User: The target is an aspartyl protease from Eubacteriales.

Target sequence: MHKLVIKNGLLYTSVILKHEGKSVIVNDVIIDTGAFHTIIAADYLESMDVGFSDEDELVKASGYGGTVCYSVRKKIDSIECGNIVVNNIKLDFGEIDPNERVNGLIGLDYLRSAGVILDLVDLIMYIKK

Starting binder: RRRRRRRVRIEVVEEGDNDYFLYIESDGDVTEFKIIEVVDDDDDVIVFKFKITLRRRRRRRRQ

The two are predicted to dock like this:
Amino acid sequence: MHKLVIKNGLLYTSVILKHEGKSVIVNDVIIDTGAFHTIIAADYLESMDVGFSDEDELVKASGYGGTVCYSVRKKIDSIECGNIVVNNIKLDFGEIDPNERVNGLIGLDYLRSAGVILDLVDLIMYIKK
Amino acid sequence: RRRRRRRVRIEVVEEGDNDYFLYIESDGDVTEFKIIEVVDDDDDVIVFKFKITLRRRRRRRRQ
Repeated sequence: MHKLVIKNGLLYTSVILKHEGKSVIVNDVIIDTGAFHTIIAADYLESMDVGFSDEDELVKASGYGGTVCYSVRKKIDSIECGNIVVNNIKLDFGEIDPNERVNGLIGLDYLRSAGVILDLVDLIMYIKK
Repeated sequence: RRRRRRRVRIEVVEEGDNDYFLYIESDGDVTEFKIIEVVDDDDDVIVFKFKITLRRRRRRRRQ
């Protein structure tokens, strides 16, 4: 099981990204069941010396109120919340919060792929058996 | 507490007749890609393929 924290009415956790033998810890990531695709601050790819290439994709998303956000979709080796690991997943990387209070949003792509159960009473998540 | 990351900026610009370019700035370096096709189009999300065209340093617009 993996611990969650409520801050300002939102569920927070940390993830580890791994790609090409490098890893980075990303703190202050929100669990967002209203999102389909997981997005992480692009700065964390830079922290792993990971660049962008012709195999990546550009994503244009319209936010609430018509705001347009761009991100780059890249397949990485793994994303991990504790022992809950999803391999070979395409994640979106973009600008999220210039003040770094939120560094990513975990969406249904991760949660459903991993088979996650969210326990909102005990503030944990784990894999459904 | 301490900061470990260097900022990455992503910008899309239209140039000329329906030509769109993606600029990614990281650690003072700017890479230019040309957006070449739409590969998925949903009401809220559009996905594009792109190709690298140029790597160069970009001057700030204001100082």

Expert: All structures and outcomes here come from predictions, not from measurements.

User: What does F50I do to the binder?

Expert: F50I is predicted to strengthen binding and becomes the running best. Binder F50, on strand 4, rests against target D56, E57, L58 and V72, while isoleucine keeps only D56. Binder I52 replaces K51 against target D54, and binder R55 gains a hydrogen bond to the target's F52 backbone. The smaller hydrophobic side chain may let neighbouring residues settle better.

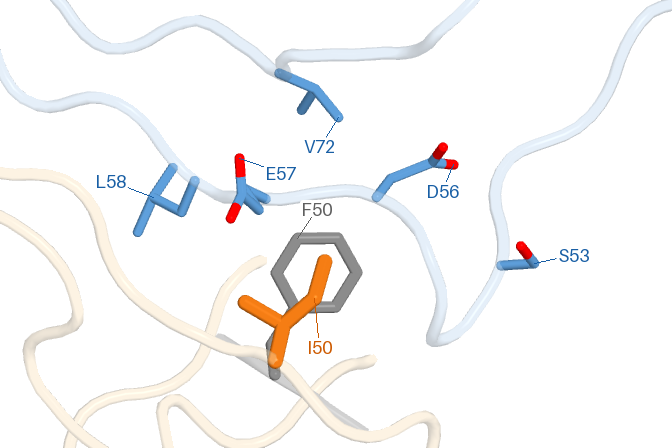
F50I near target D56, E57, L58 and V72, with the old side chain gray, the new one orange and target residues blue. Each close-up shows one of several predicted models, with close polar atoms joined by dashes; some don't hold up in repeat predictions, and the text doesn't count them.

User: What about S26N, F33V and F48L?

Expert: Predicted affinity decreases sharply, and the binder has no reliable placement. In the running best, S26 hydrogen-bonds to target E46, F33 covers target F52 and S53, and F48 lies against target L58 and K60. Shrinking both aromatics may remove important packing, though no mutation is isolated.

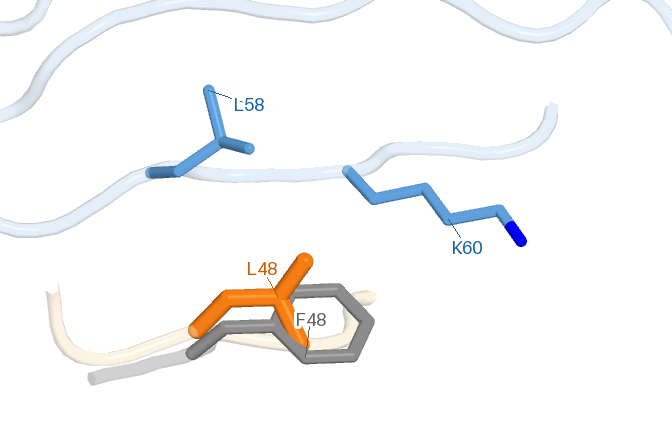
F48L beside target L58 and K60.

User: How does L22F fare?

Expert: L22F is predicted to bind worse, so leucine stays. Either side chain reaches target L58 from strand 2, but with phenylalanine, binder V12, F33 and I52 lose their packing against target L58, S53 and D54, respectively. Despite gains elsewhere, the ring may be too bulky here.

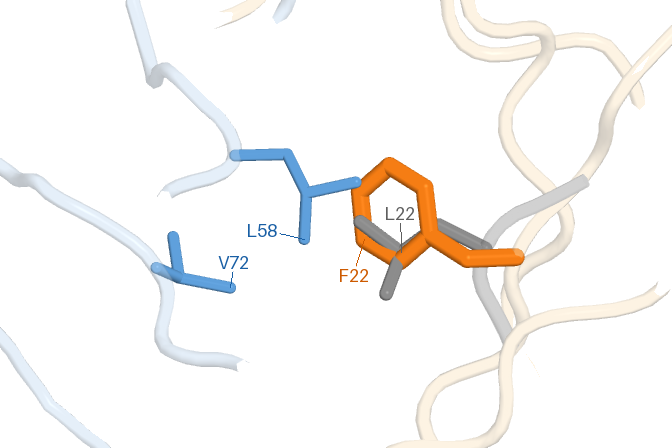
L22F beside target L58 and V72.

User: And V8R, I10K and S26N?

Expert: This variant is much less likely to bind, by the model. Binder position 8 trades target A42 and D43 for E46, position 10 leaves target G94, and position 26 loses its hydrogen bond to target E46. The binder shifts, perhaps because long charged side chains fit poorly where compact hydrophobic ones sit.

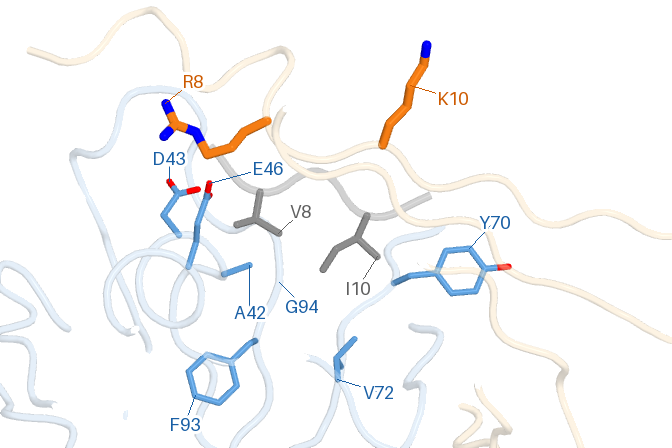
V8R and I10K near target A42, D43, E46 and G94.

User: What happens with R6G and T31Y?

Expert: Predicted affinity increases, and both mutations join the running best. Binder T31 has no stable contact, whereas Y31 reaches from strand 3 onto target F52. Position 6 only grazes the target either way, but the backbones of binder R7 and D27 now hydrogen-bond to target E46, replacing the bond from binder S26. Aromatic packing, a more flexible loop or both could be responsible.

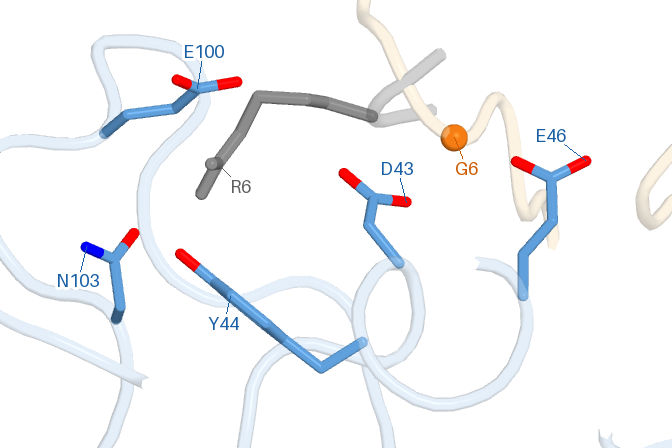
R6G near target D43 and E46.

User: What about D27E, V47P and I52K?

Expert: They are predicted to be very harmful, leaving no dependable pose. In the running best, D27 contacts target E46, V47 target E57, and I52 target D54. Proline lacks a backbone NH and may distort strand 4, which pairs with the target, but the other mutations could contribute.

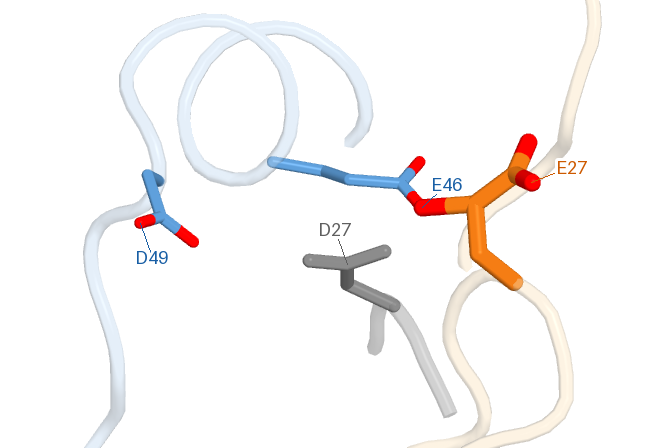
D27E near target E46 and D49.

User: What does I46V do?

Expert: I46V leaves predicted binding about the same and is not kept. Both residues bond to target K60 backbone to backbone, which should not need isoleucine's extra carbon. Binder loop hydrogen bonds to target P98 and E46 disappear at no evident cost.

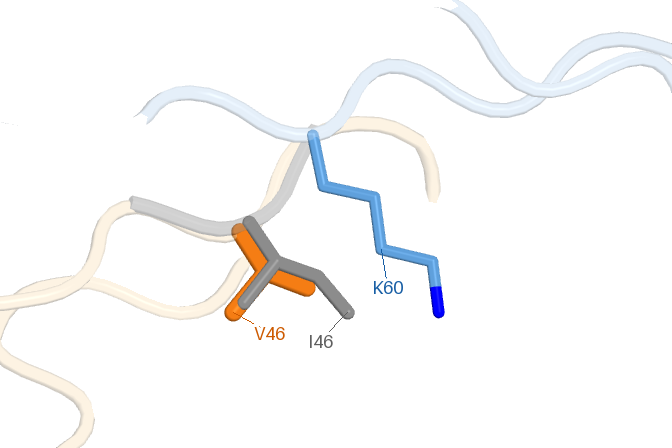
I46V beside target K60.

User: And R4N, R5E and I52H?

Expert: They are predicted to be harmless but are not adopted. Binder N4 loses arginine's contacts with target P98 and E100, E5 makes no lasting contact, and H52 retains the backbone hydrogen bond to target D54. Binder R1 takes over the salt bridge to target E100, suggesting that nearby arginines can substitute for each other.

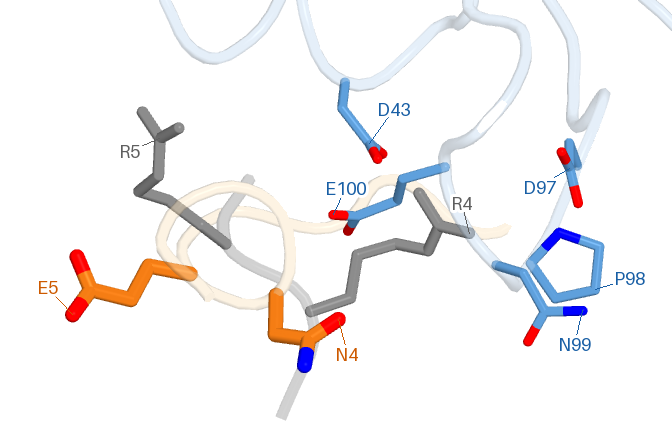
R4N and R5E near target D43, P98 and E100.

User: How does I10M compare?

Expert: Predicted affinity is essentially unchanged, so I10 stays. Binder I10 only brushes the target, while the longer methionine lies against target F52, S71 and V72. Added contact alone need not improve a design.

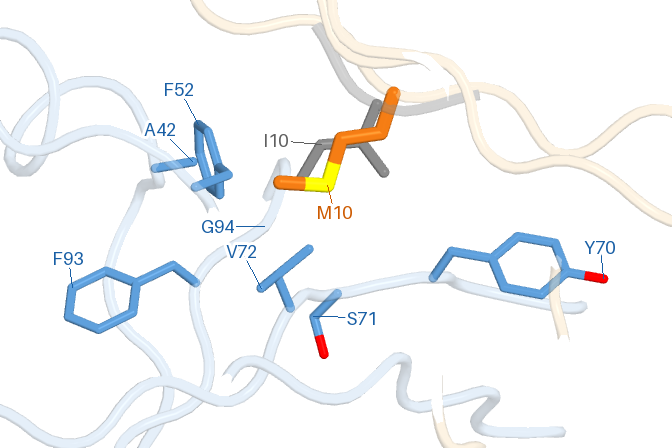
I10M near target F52, S71 and V72.

User: What about S26T, Y31I and I52L?

Expert: This variant is predicted to bind about as well as the running best, which stays. Binder I31 gives up most of tyrosine's contact with target F52, T26 remains peripheral, and L52 keeps the backbone bond to target D54. The ring at position 31 seems dispensable in this combination.

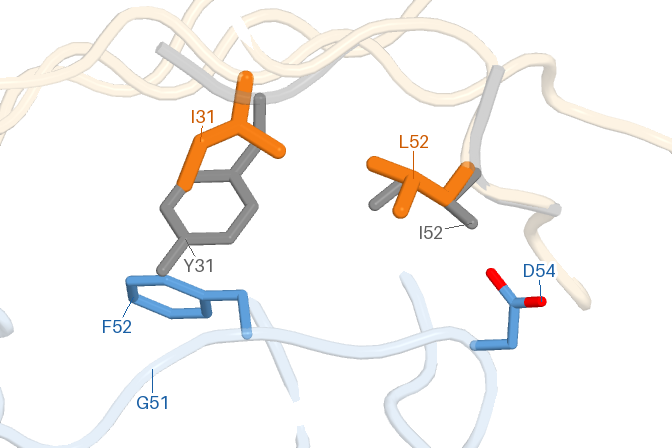
I52L and Y31I near target F52 and D54.

User: What follows from V12F, L22M and I46Q?

Expert: They are predicted to weaken binding greatly. Each keeps its target partners: L58 and Y70 for binder F12, L58 for M22, and the K60 backbone for Q46. However, binder I35 loses target L58. Crowding around that leucine is possible, but the contacts do not clearly explain so large a drop.

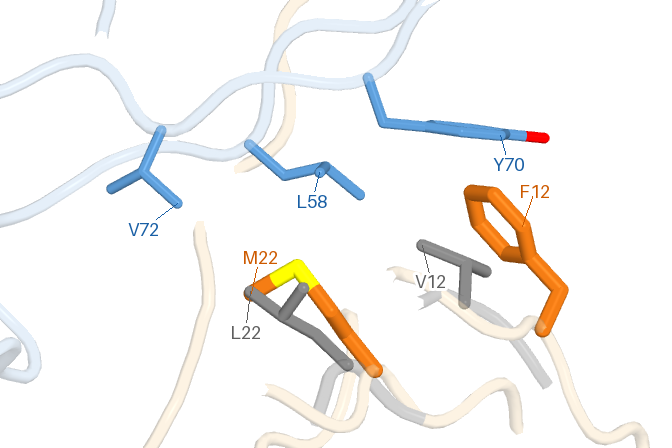
V12F and L22M near target L58, Y70 and V72.

User: And Y31G with F33N?

Expert: The model makes binding far less likely and cannot place the binder with confidence. Binder Y31 and F33 both lean on target F52 in the running best. Glycine has no side chain and asparagine is small and polar, so the pair probably strips away that hydrophobic cover.

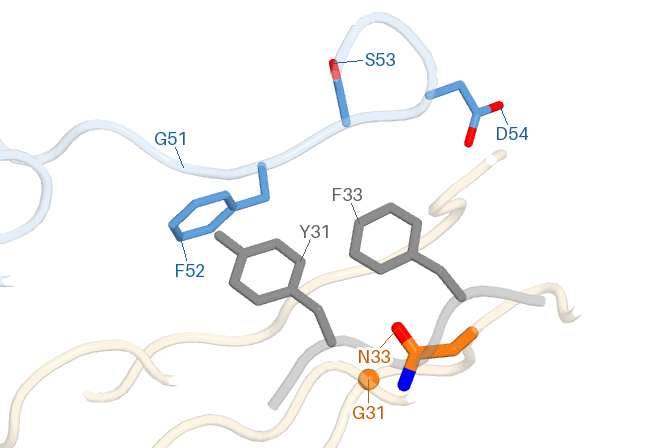
F33N and Y31G, laid onto the earlier design's pose, near target F52 and S53.

User: How do S26H, V45Q and K51Q fare?

Expert: Predicted affinity decreases. Binder positions 26 and 45 go from glancing to closer contact: H26 meets target L45, E46 and F52, while Q45 meets target V59 and A61 and hydrogen-bonds to R73. Binder position 51 still only skims target D54. Burying polar groups may cost more than these contacts return, but the cause is unclear.

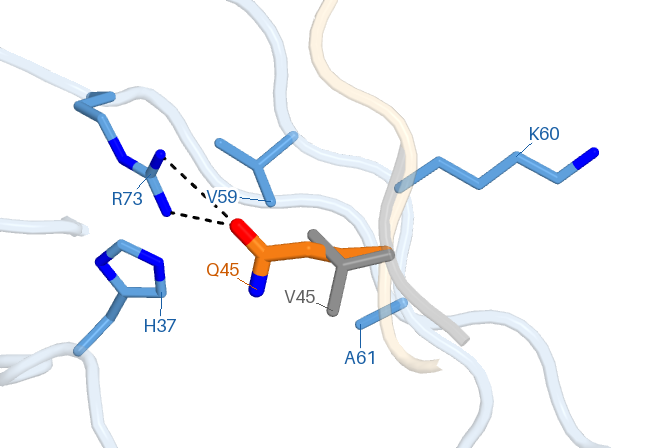
V45Q near target V59, A61 and R73.

User: What about R4T and I50N?

Expert: The pair is predicted to bind far worse. Binder T4 loses target P98 and E100, although binder R7 picks up the salt bridge. Binder position 50 moves from target D56 to L58, gaining a backbone bond. Since an earlier variant tolerates losing R4, the polar asparagine in a hydrophobic position is the likelier cause.

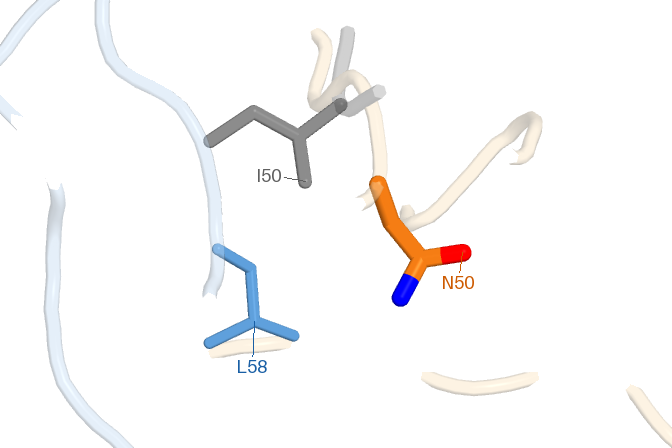
I50N beside target L58, with the old binder laid onto the new pose.

User: And R2K with F33M?

Expert: Predicted affinity falls steeply. Binder position 2 has little contact either way. Binder M33 still touches target F52 but loses S53, and binder V12 comes off target L58. Flexible methionine may be a poor substitute for a flat ring, though F33M is not tested alone.

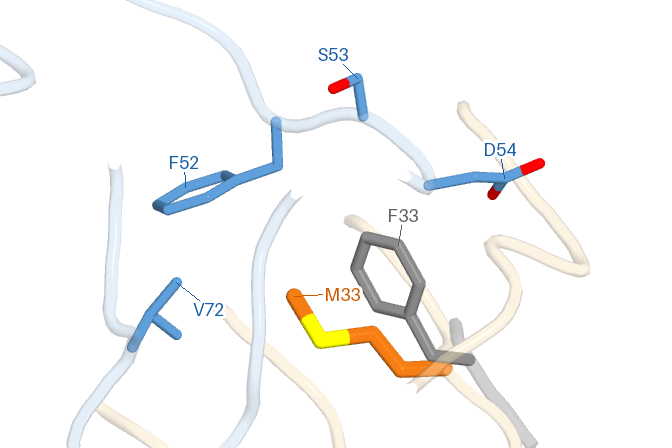
F33M near target F52 and S53.

User: What do F21Y, S26T and I52L do?

Expert: Together they are predicted to be helpful, giving a new running best. Binder position 21 has no stable target contact before or after, T26 stays marginal, and L52 keeps its backbone bond to target D54 but loses the packing. The backbone of binder I10 gains a hydrogen bond to target E95. The local contacts do not explain the gain, and F21Y cannot take sole credit, since the earlier variant with S26T and I52L also carries Y31I.

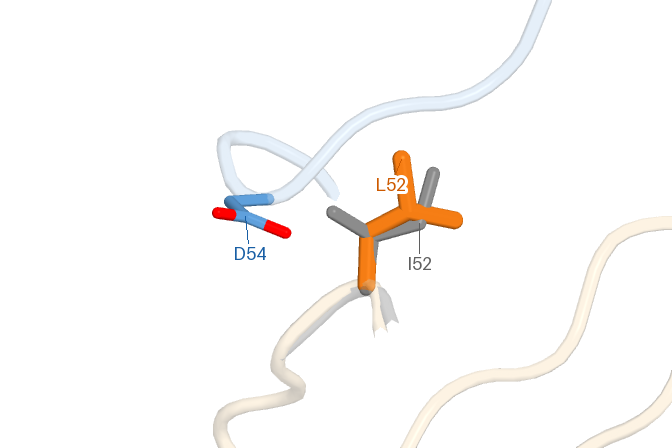
I52L beside target D54.

User: What about Y31E and F33D?

Expert: They are predicted to weaken binding severely, and no trustworthy pose emerges. Both binder rings on target F52 become carboxylates. These probably suit its nonpolar surface poorly and may also be repelled by target E46 and D54.

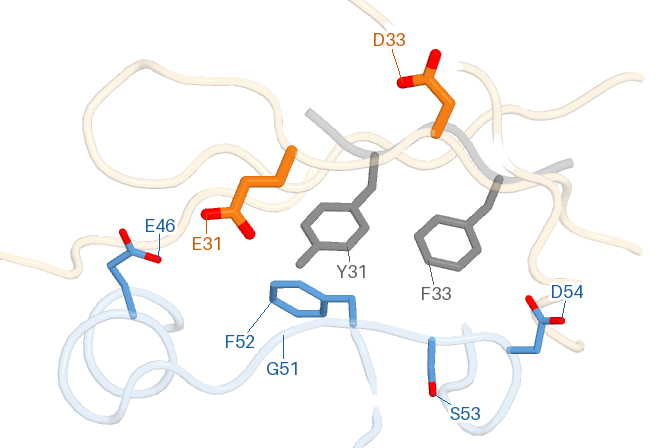
F33D and Y31E, laid onto the earlier design's pose, near target E46, F52 and D54.

User: How do R4G, I35A and I46V compare?

Expert: Predicted binding holds about level, and the running best stands. Binder G4 loses arginine's salt bridges to target D43 and E100, A35 scarcely reaches target L58, and V46 keeps its backbone pairing. Binder F48 leaves target K60, which gains a salt bridge from binder E14 and a hydrogen bond from Y20, possibly offsetting the losses.

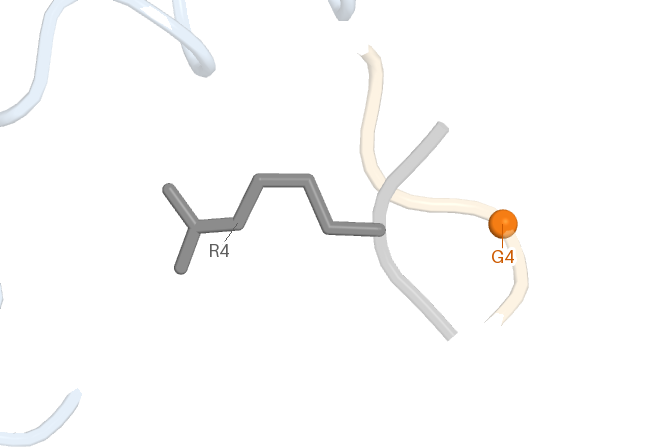
R4G, with the old binder laid onto the new pose and no target residue close enough to draw.

User: And T26H, V39K and I50H?

Expert: This variant is predicted to bind much worse, with its placement uncertain. Binder T26 and V39 only graze the target in the running best, while I50 rests on target D56. As with I50N, a more polar residue at position 50 may be the problem, but neither variant isolates it.

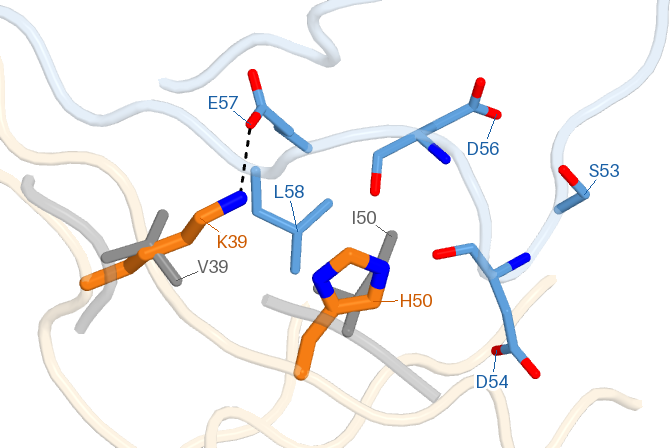
I50H and V39K near target D56, E57 and L58.

User: Which design is best overall, and what does this target want?

Expert: The best carries R6G, F21Y, S26T, T31Y, F50I and I52L, and is predicted to bind far better than the start, with a confidently modelled interface.

Final binder: RRRRRGRVRIEVVEEGDNDYYLYIETDGDVYEFKIIEVVDDDDDVIVFKIKLTLRRRRRRRRQ

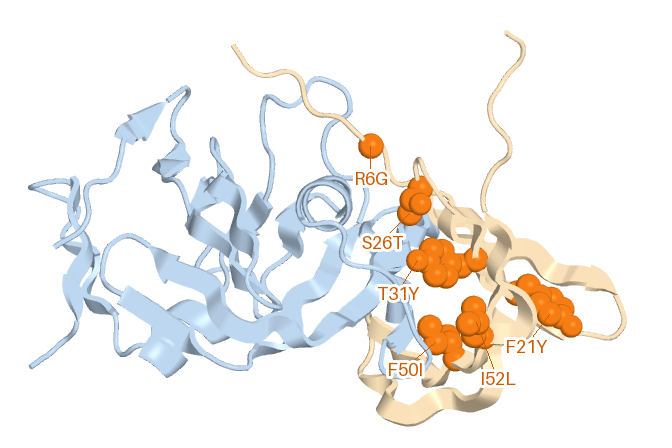
The final complex, with the target pale blue, the binder pale orange and side chains that differ from the start as orange spheres.

The predictions favor backbone pairing along strand 4 and the loop before it, where binder D44, I46 and F48 bond to target S62, K60 and L58, and the backbone of binder L52 bonds to target D54. Position 46 accepts isoleucine or valine, and position 50 does best with isoleucine among the residues tried.

They also favor hydrophobic cover for two target residues. Target F52 takes binder I24, Y31 and F33, with the ring at 33 apparently more important than that at 31. Target L58 takes binder V12, L22, I35 and F48, with leucine preferred over phenylalanine at 22. Arginines near the binder's N-terminus complement target D43 and E100, though R4 itself appears replaceable.

The predictions argue against extra bulk around target L58. With less certainty, because these mutations come in groups, they also disfavor losing the ring at binder position 33, polar residues at 50, positive charges at 8 and 10, and proline within strand 4.